# Mutations at the interface between a minibinder and an NAD-binding protein

The starting design was a 66-residue minibinder that laid two helices against a largely helical surface of its target, an NAD-binding protein from uncultured Faecalibaculum sp. All structures and binding effects described here are model predictions, and experiments might show otherwise.

Target sequence: MKLNTKHRQQPQAGASSRLQNKNVLILGCGHMGALLARSISEQGGWVTVIDRNPDAFTRLPASFSGSVMEEDGMPIQMLEEAGAGSARALAAVTDDEDVNIMWALMARILYDIPVVLCRIKEEALQEIVEDRGIECICPVQLGTETMLNRLEASL

Starting binder sequence: MNRFEKFQEQFMKKLGERMAKEMEEIRNSDDKTEEEIKEEYEELRERMLKKADEFDDVIAKLRKVR

The predicted pose of the binder on its target:
Amino acid sequence: MKLNTKHRQQPQAGASSRLQNKNVLILGCGHMGALLARSISEQGGWVTVIDRNPDAFTRLPASFSGSVMEEDGMPIQMLEEAGAGSARALAAVTDDEDVNIMWALMARILYDIPVVLCRIKEEALQEIVEDRGIECICPVQLGTETMLNRLEASL
Amino acid sequence: MNRFEKFQEQFMKKLGERMAKEMEEIRNSDDKTEEEIKEEYEELRERMLKKADEFDDVIAKLRKVR
Repeated sequence: MKLNTKHRQQPQAGASSRLQNKNVLILGCGHMGALLARSISEQGGWVTVIDRNPDAFTRLPASFSGSVMEEDGMPIQMLEEAGAGSARALAAVTDDEDVNIMWALMARILYDIPVVLCRIKEEALQEIVEDRGIECICPVQLGTETMLNRLEASL
Repeated sequence: MNRFEKFQEQFMKKLGERMAKEMEEIRNSDDKTEEEIKEEYEELRERMLKKADEFDDVIAKLRKVR
């Protein structure tokens, strides 16, 4: 039956994604970048992952359907080649927060990418960039808050 | 040249290239008067200067923290 086949191929119960058919750029293929890239791809997003170290791409599963690009020290040219002119989002998630901020600025200001996320280590850096349409994520602070909440609830 | 200066140089170079390309497209428009072209040049210039100022402001603040 056509309806049953389509429902089985697309189990939509409890799953809906605004990522479907969206072009997303990810700077950094460390553990966070690879997990983010995999998750977006699994939800039907079109993802391009950029990293200076091609060995980082081995973190992506064999079933990964997105694109990878080795960064060559020319960030503007790389953004052009990765499709920044039509991208809906960029997430800068390398271990270097200064690089993350600088790429996020280029994405937001030069290419007008509407959703720009930036991984930071030092929460105070939020003040520098958030009034410019860049959202900062500080994973260490979020993790710490979560652990404190669990400790308070359990002790 | 430090990494912030290298980023600023690349940003400004690309902004200038984009401005030059958009000026050429305005000039090559078949149906625009000289007055319309002049107005579009000025609007383009103002947009590009604003982008440059925004980028420079954040980089300056970031360098202060570093």

Binder residues Phe4, Phe7, Phe11, Phe55, Val58, Ile59 and Leu62 covered a hydrophobic patch that included target Ile101, Met102, Leu105, Met106, Ile109 and Leu110. Around it, charged binder side chains paired with acidic target residues and with target Arg132. Each mutant was compared with the reference, meaning the best design so far, initially the starting design. All mutations were in the binder.

## Val58Ile/Arg66Phe

Val58 lay against target Leu105 and Arg132, while the terminal Arg66 formed salt bridges with target Glu97, Asp98 and Glu122. Changing them to isoleucine and phenylalanine was predicted to be damaging. Ile58 kept the same partners, but Phe66 exchanged the salt bridges for contact with target Leu125. Lost charge pairing was the likelier cause, although neither mutation was tested alone.

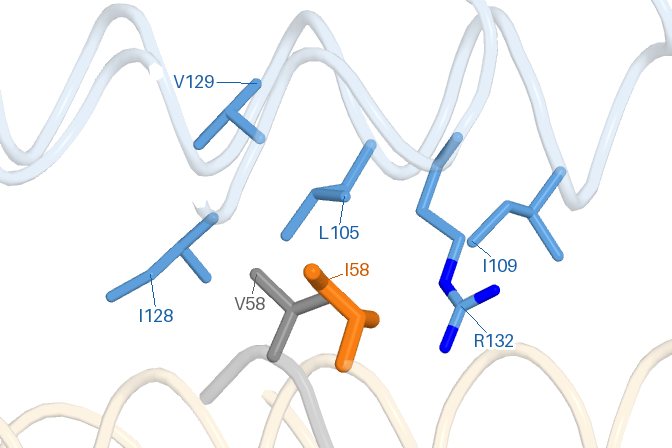
Val58Ile near target Leu105 and Arg132, with the old side chain in gray, the new one in orange and target residues in blue. Here and below, any dashes link polar atoms that lie close in one sampled model; the text follows the consensus of the predictions, so the two can differ.

## Asp57Glu

Asp57, on the second helix, was salt-bridged to target Arg132. Lengthening it to glutamate was predicted to be tolerated, with no clear change. Glu57 made the same bridge, suggesting that the pairing could accommodate an extra methylene group.

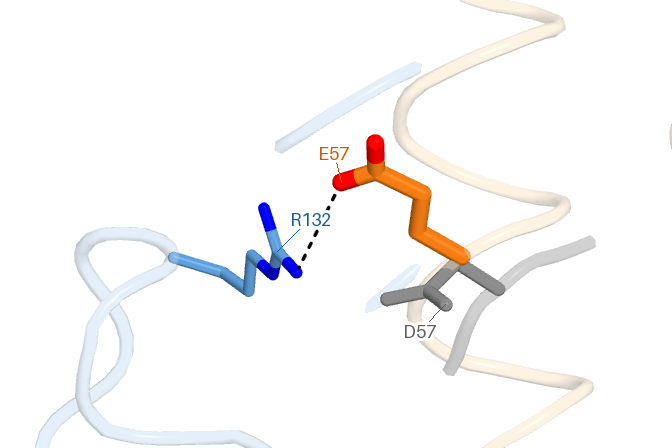
Asp57Glu beside target Arg132.

## Gln10Arg/Leu62Lys

Positive charges replaced Gln10, which touched target Pro75, and Leu62, which touched target Ile101. The combination was predicted to be severely damaging. Arg10 and Lys62 instead met target Met74 and Leu125, respectively, and binder Arg66 lost its bridge to target Glu97. Putting a charge in place of a leucine at the hydrophobic patch was plausibly costly, though Arg10 may have contributed.

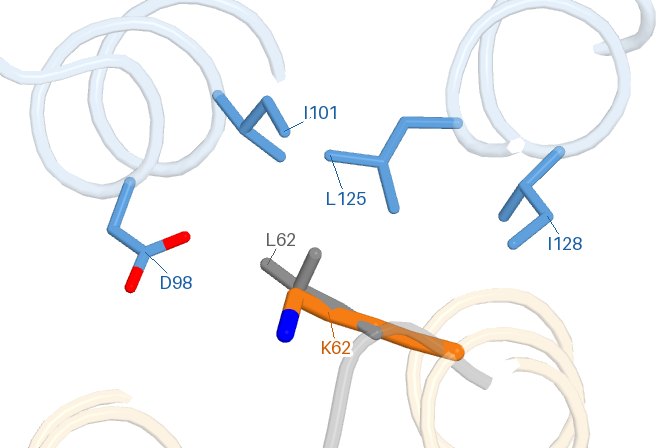
Leu62Lys among target Asp98, Ile101, Leu125 and Ile128.

## Lys14Leu/Asp57His

Lys14 rested on target Ile76 and Leu110 and paired with target Glu80, while Asp57 paired with target Arg132. Leucine and histidine at these positions were predicted to be tolerated, leaving the mutant level with the reference. Both salt bridges disappeared, and His57 found no stable partner. Leu14 kept the nonpolar contacts and added target Met106, which may have offset the losses.

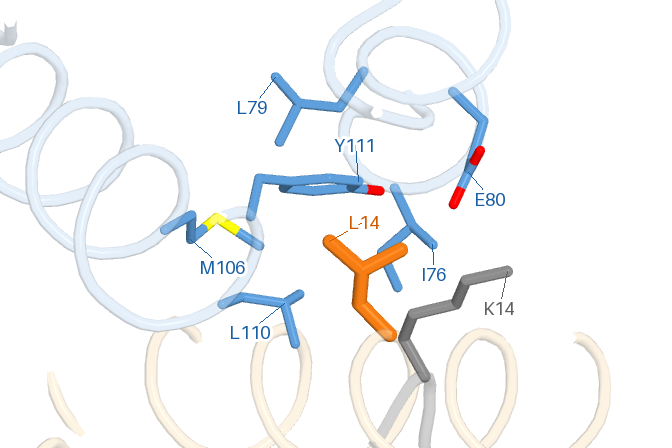
Lys14Leu with target Ile76, Glu80, Met106 and Leu110.

## Lys14Arg

Arginine preserved the charge of Lys14, the partner of target Glu80. Predicted binding hardly changed, so the mutation was tolerated. Arg14 stayed against target Ile76 and Leu110 without bridging to Glu80, again suggesting that this bridge was dispensable.

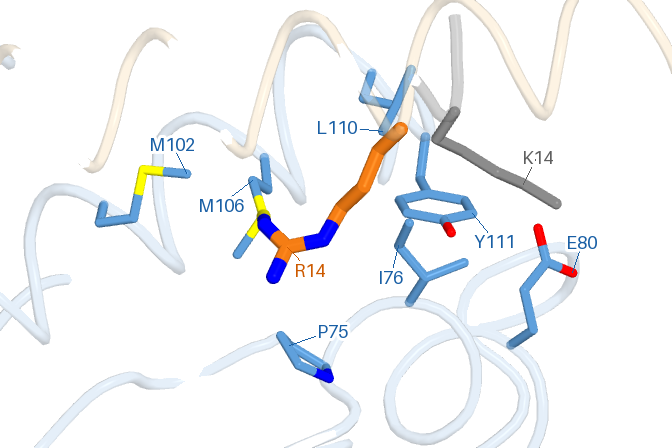
Lys14Arg near target Ile76, Glu80 and Leu110.

## Glu54Asp

Glu54 only grazed target Ile109 and Arg132. Shortening it to aspartate was predicted to be tolerated but brought no evident benefit. Asp54 formed a salt bridge with Arg132, which perhaps added little because binder Asp57 already paired with that residue.

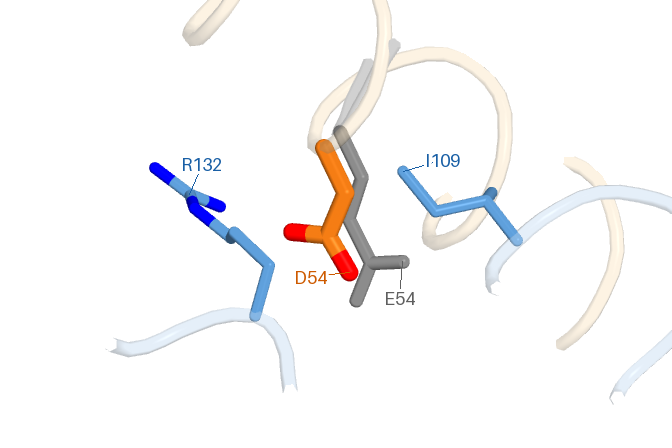
Glu54Asp beside target Ile109 and Arg132.

## Phe4Ala/Gln10Lys

This mutant removed the Phe4 ring from target Asp98 and Met102 and put lysine in place of Gln10, next to target Pro75. Together, the mutations were predicted to be damaging. Neither new residue held a lasting contact with the target. Reduced coverage by the first helix probably explained the decline, but the two effects could not be separated.

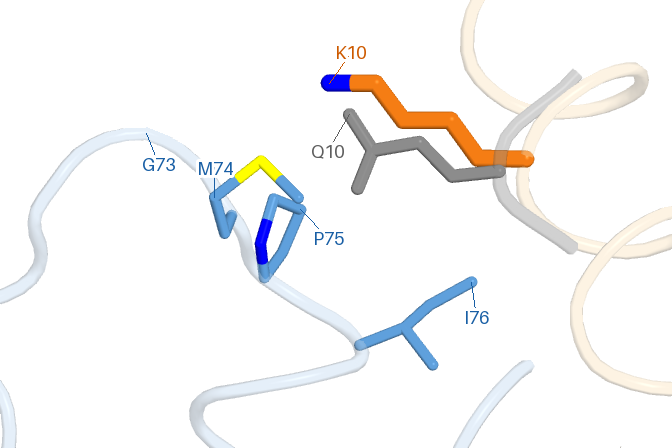
Gln10Lys near target Met74, Pro75 and Ile76.

## Glu54Ile/Val58Thr

Glu54, at the fringe of target Ile109 and Arg132, became isoleucine, and Val58, against target Leu105 and Arg132, became threonine. The pair was predicted to be tolerated and essentially neutral. Ile54 engaged both its neighbors more fully, and Thr58 added a hydrogen bond to Arg132. Losses elsewhere, including the contact of binder Phe55 with target Leu105, may have canceled these gains.

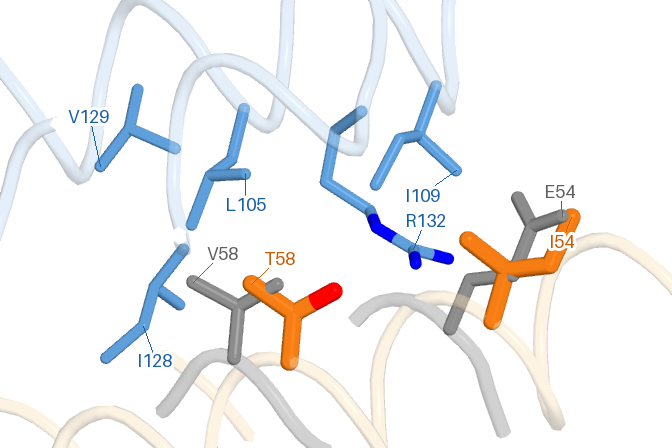
Glu54Ile/Val58Thr with target Leu105, Ile109 and Arg132.

## Gln10Glu

Gln10, which contacted target Pro75, was exchanged for its acidic counterpart. This was predicted to be tolerated, with binding much as before. Glu10 shifted to target Ile76, suggesting some freedom at this edge of the interface.

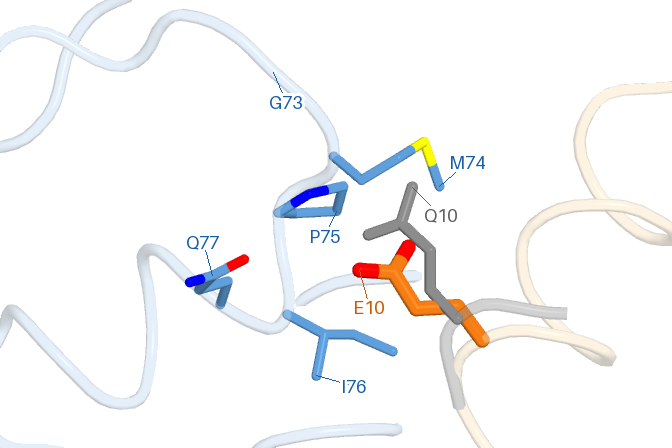
Gln10Glu near target Pro75, Ile76 and Gln77.

## Ala52Arg/Val58Ala

Ala52 had no persistent target contact, whereas Val58 touched target Leu105 and Arg132. Their replacement by arginine and alanine was predicted to be advantageous, and this mutant succeeded the starting design as the reference. Arg52 likewise lacked a steady partner, and Ala58 retained both neighbors. Binder Glu54 gained contact with target Ile109 and a backbone hydrogen bond to Arg132, while binder Phe55 reached target Met106. A smaller residue at 58 may have let the helix settle closer, although an effect of Arg52 could not be excluded.

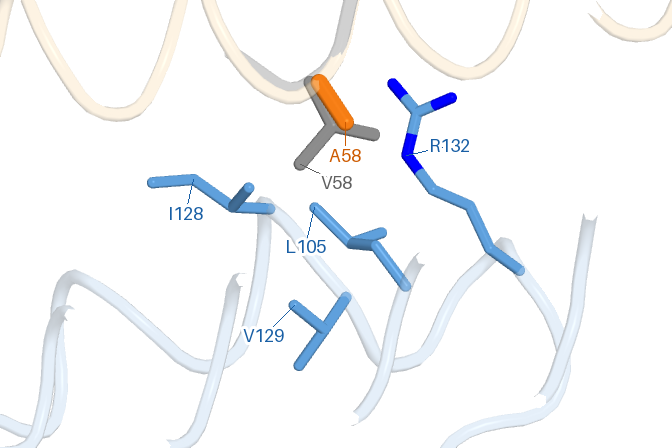
Val58Ala among target Leu105, Ile128, Val129 and Arg132.

## Phe4Trp

In the new reference, Phe4 still lay on target Asp98 and Met102. Enlarging it to tryptophan was predicted to be tolerated, without net gain. Trp4 additionally reached target Ile101, but binder Phe7 lost target Pro75 and Trp103, so the larger ring seemed to trade one set of contacts for another.

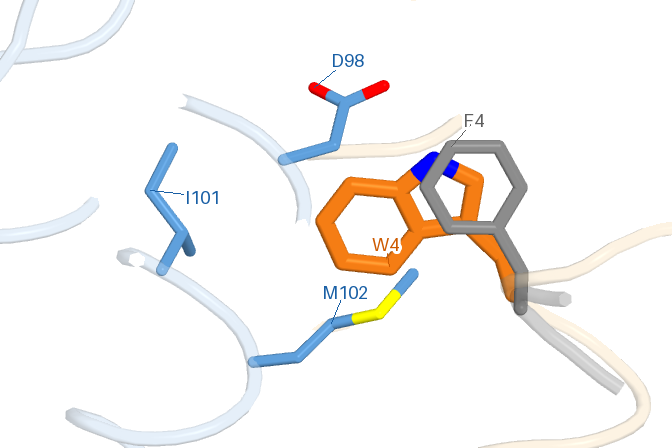
Phe4Trp with target Asp98, Ile101 and Met102.

## Asp57Met

Methionine removed the charge through which Asp57 paired with target Arg132. The mutation was predicted to be tolerated, making little difference. Met57 merely brushed Arg132, supporting the inference that this salt bridge contributed little.

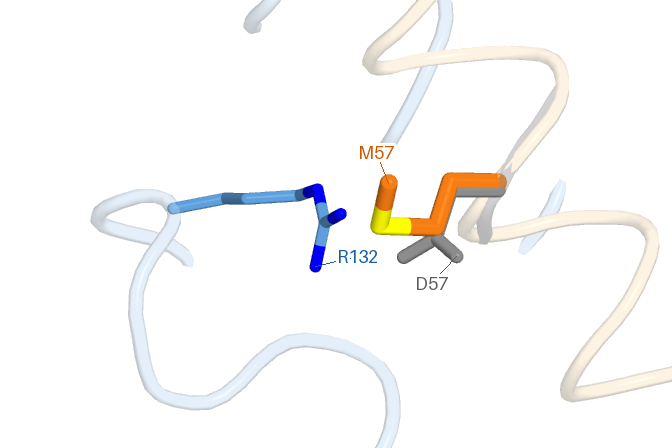
Asp57Met beside target Arg132.

## Arg18Gln

Arg18, on the first helix, leaned on target Leu110 and hydrogen-bonded to its backbone. Glutamine here was predicted to be advantageous and was carried forward in the reference. Gln18 kept the hydrogen bond, while binder Lys14, Leu15 and Leu62 gained contacts with target Tyr111, Leu110 and Asp98, respectively. The shorter side chain may have allowed a closer fit, outweighing the loss of salt bridges from binder Lys51 and Asp57 to target Asp112 and Arg132.

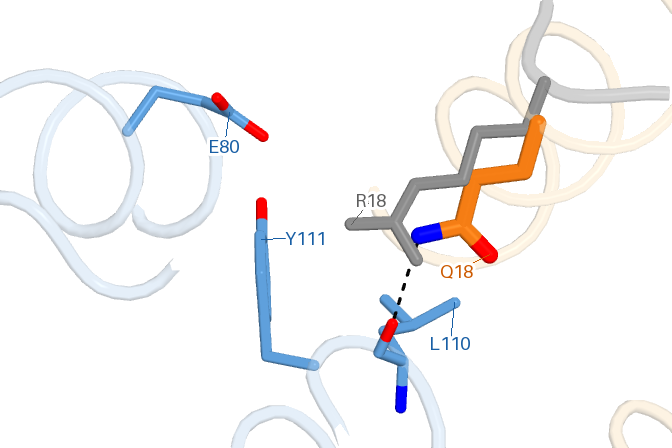
Arg18Gln near target Glu80, Leu110 and Tyr111.

## Arg3Phe/Phe4Trp

Arg3 now bridged to target Asp96 and Asp98 and, like Phe4, touched target Met102. Introducing phenylalanine and tryptophan was predicted to be damaging. Phe3 met target Asp98, Val99 and Met102 but could form no salt bridges, and Trp4 exchanged Met102 for target Ile101. Because Phe4Trp alone had been tolerated in the previous reference, removal of the Arg3 charge was the more probable cause.

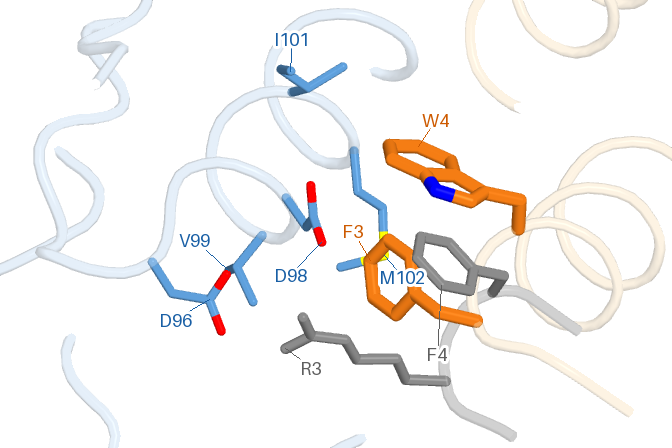
Arg3Phe/Phe4Trp with target Asp96, Asp98, Val99, Ile101 and Met102.

## Lys14Glu

Lys14 lay along target Ile76, Leu110 and Tyr111 and paired with target Glu80. Reversing its charge was predicted to be damaging. Glu14 hydrogen-bonded to Tyr111 but sat close to the negative Glu80. Since leucine and arginine had given up the bridge without evident cost, repulsion seemed the better explanation.

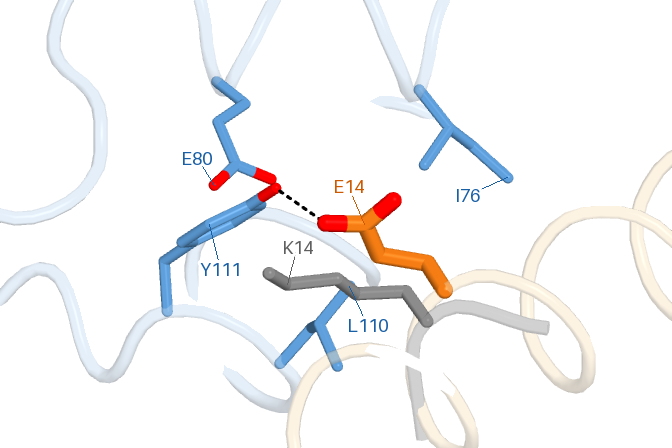
Lys14Glu among target Ile76, Glu80, Leu110 and Tyr111.

## Gln10Ala/Lys14Glu

Gln10, touching target Met74 and Pro75, was trimmed to alanine, while Lys14, paired with target Glu80, became glutamate. This mutant was also predicted to be damaging. Ala10 retained only Met74, and Glu14 again approached Glu80. The same repulsion probably operated, leaving the role of Ala10 unresolved.

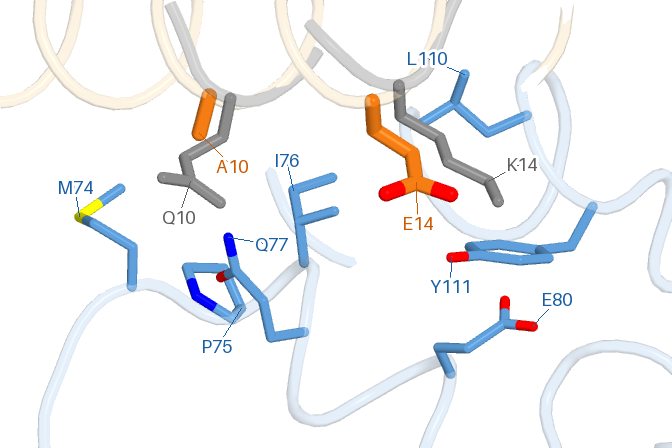
Gln10Ala/Lys14Glu with target Met74, Pro75, Ile76 and Glu80.

## Arg18Gln/Ala52Arg/Val58Ala and the target's preferences

The best design overall carried Arg18Gln/Ala52Arg/Val58Ala. It was predicted to bind better than the starting design, and its interface was modelled with confidence.

Final binder sequence: MNRFEKFQEQFMKKLGEQMAKEMEEIRNSDDKTEEEIKEEYEELRERMLKKRDEFDDAIAKLRKVR

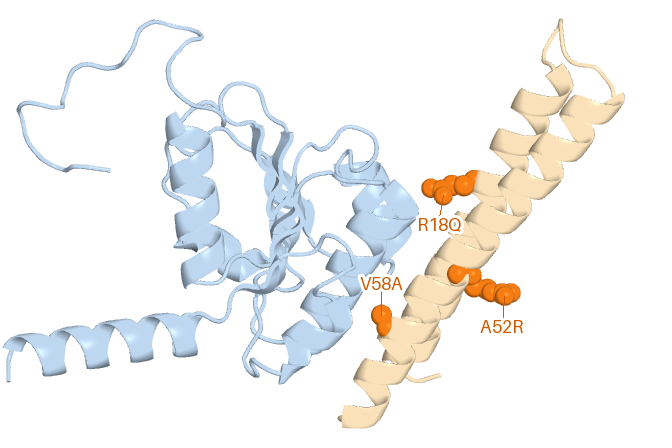
The whole final complex, with the target in pale blue, the binder in pale orange and the side chains changed by Arg18Gln/Ala52Arg/Val58Ala as orange spheres.

The predictions favored a hydrophobic binder face over the target's nonpolar patch, with aromatic residues at 4, 7, 11 and 55 and aliphatic ones at 59 and 62, although only 4 and 62 were varied. They also favored glutamine at 18, bonded to the target Leu110 backbone, and a small alanine at 58, tested only alongside Arg52. Binder positions 54 and 57 accepted varied chemistry, and extra contacts alone did not ensure improvement.

Near the target's acidic residues, the predictions favored keeping arginine at binder positions 3 and 66 and a basic or aliphatic side chain at 14. The clearest feature to avoid was a negative charge at 14, beside target Glu80. The double mutants also argued against phenylalanine at 3 or 66, alanine at 4, lysine at 62 and a positive charge at 10, without isolating their individual costs.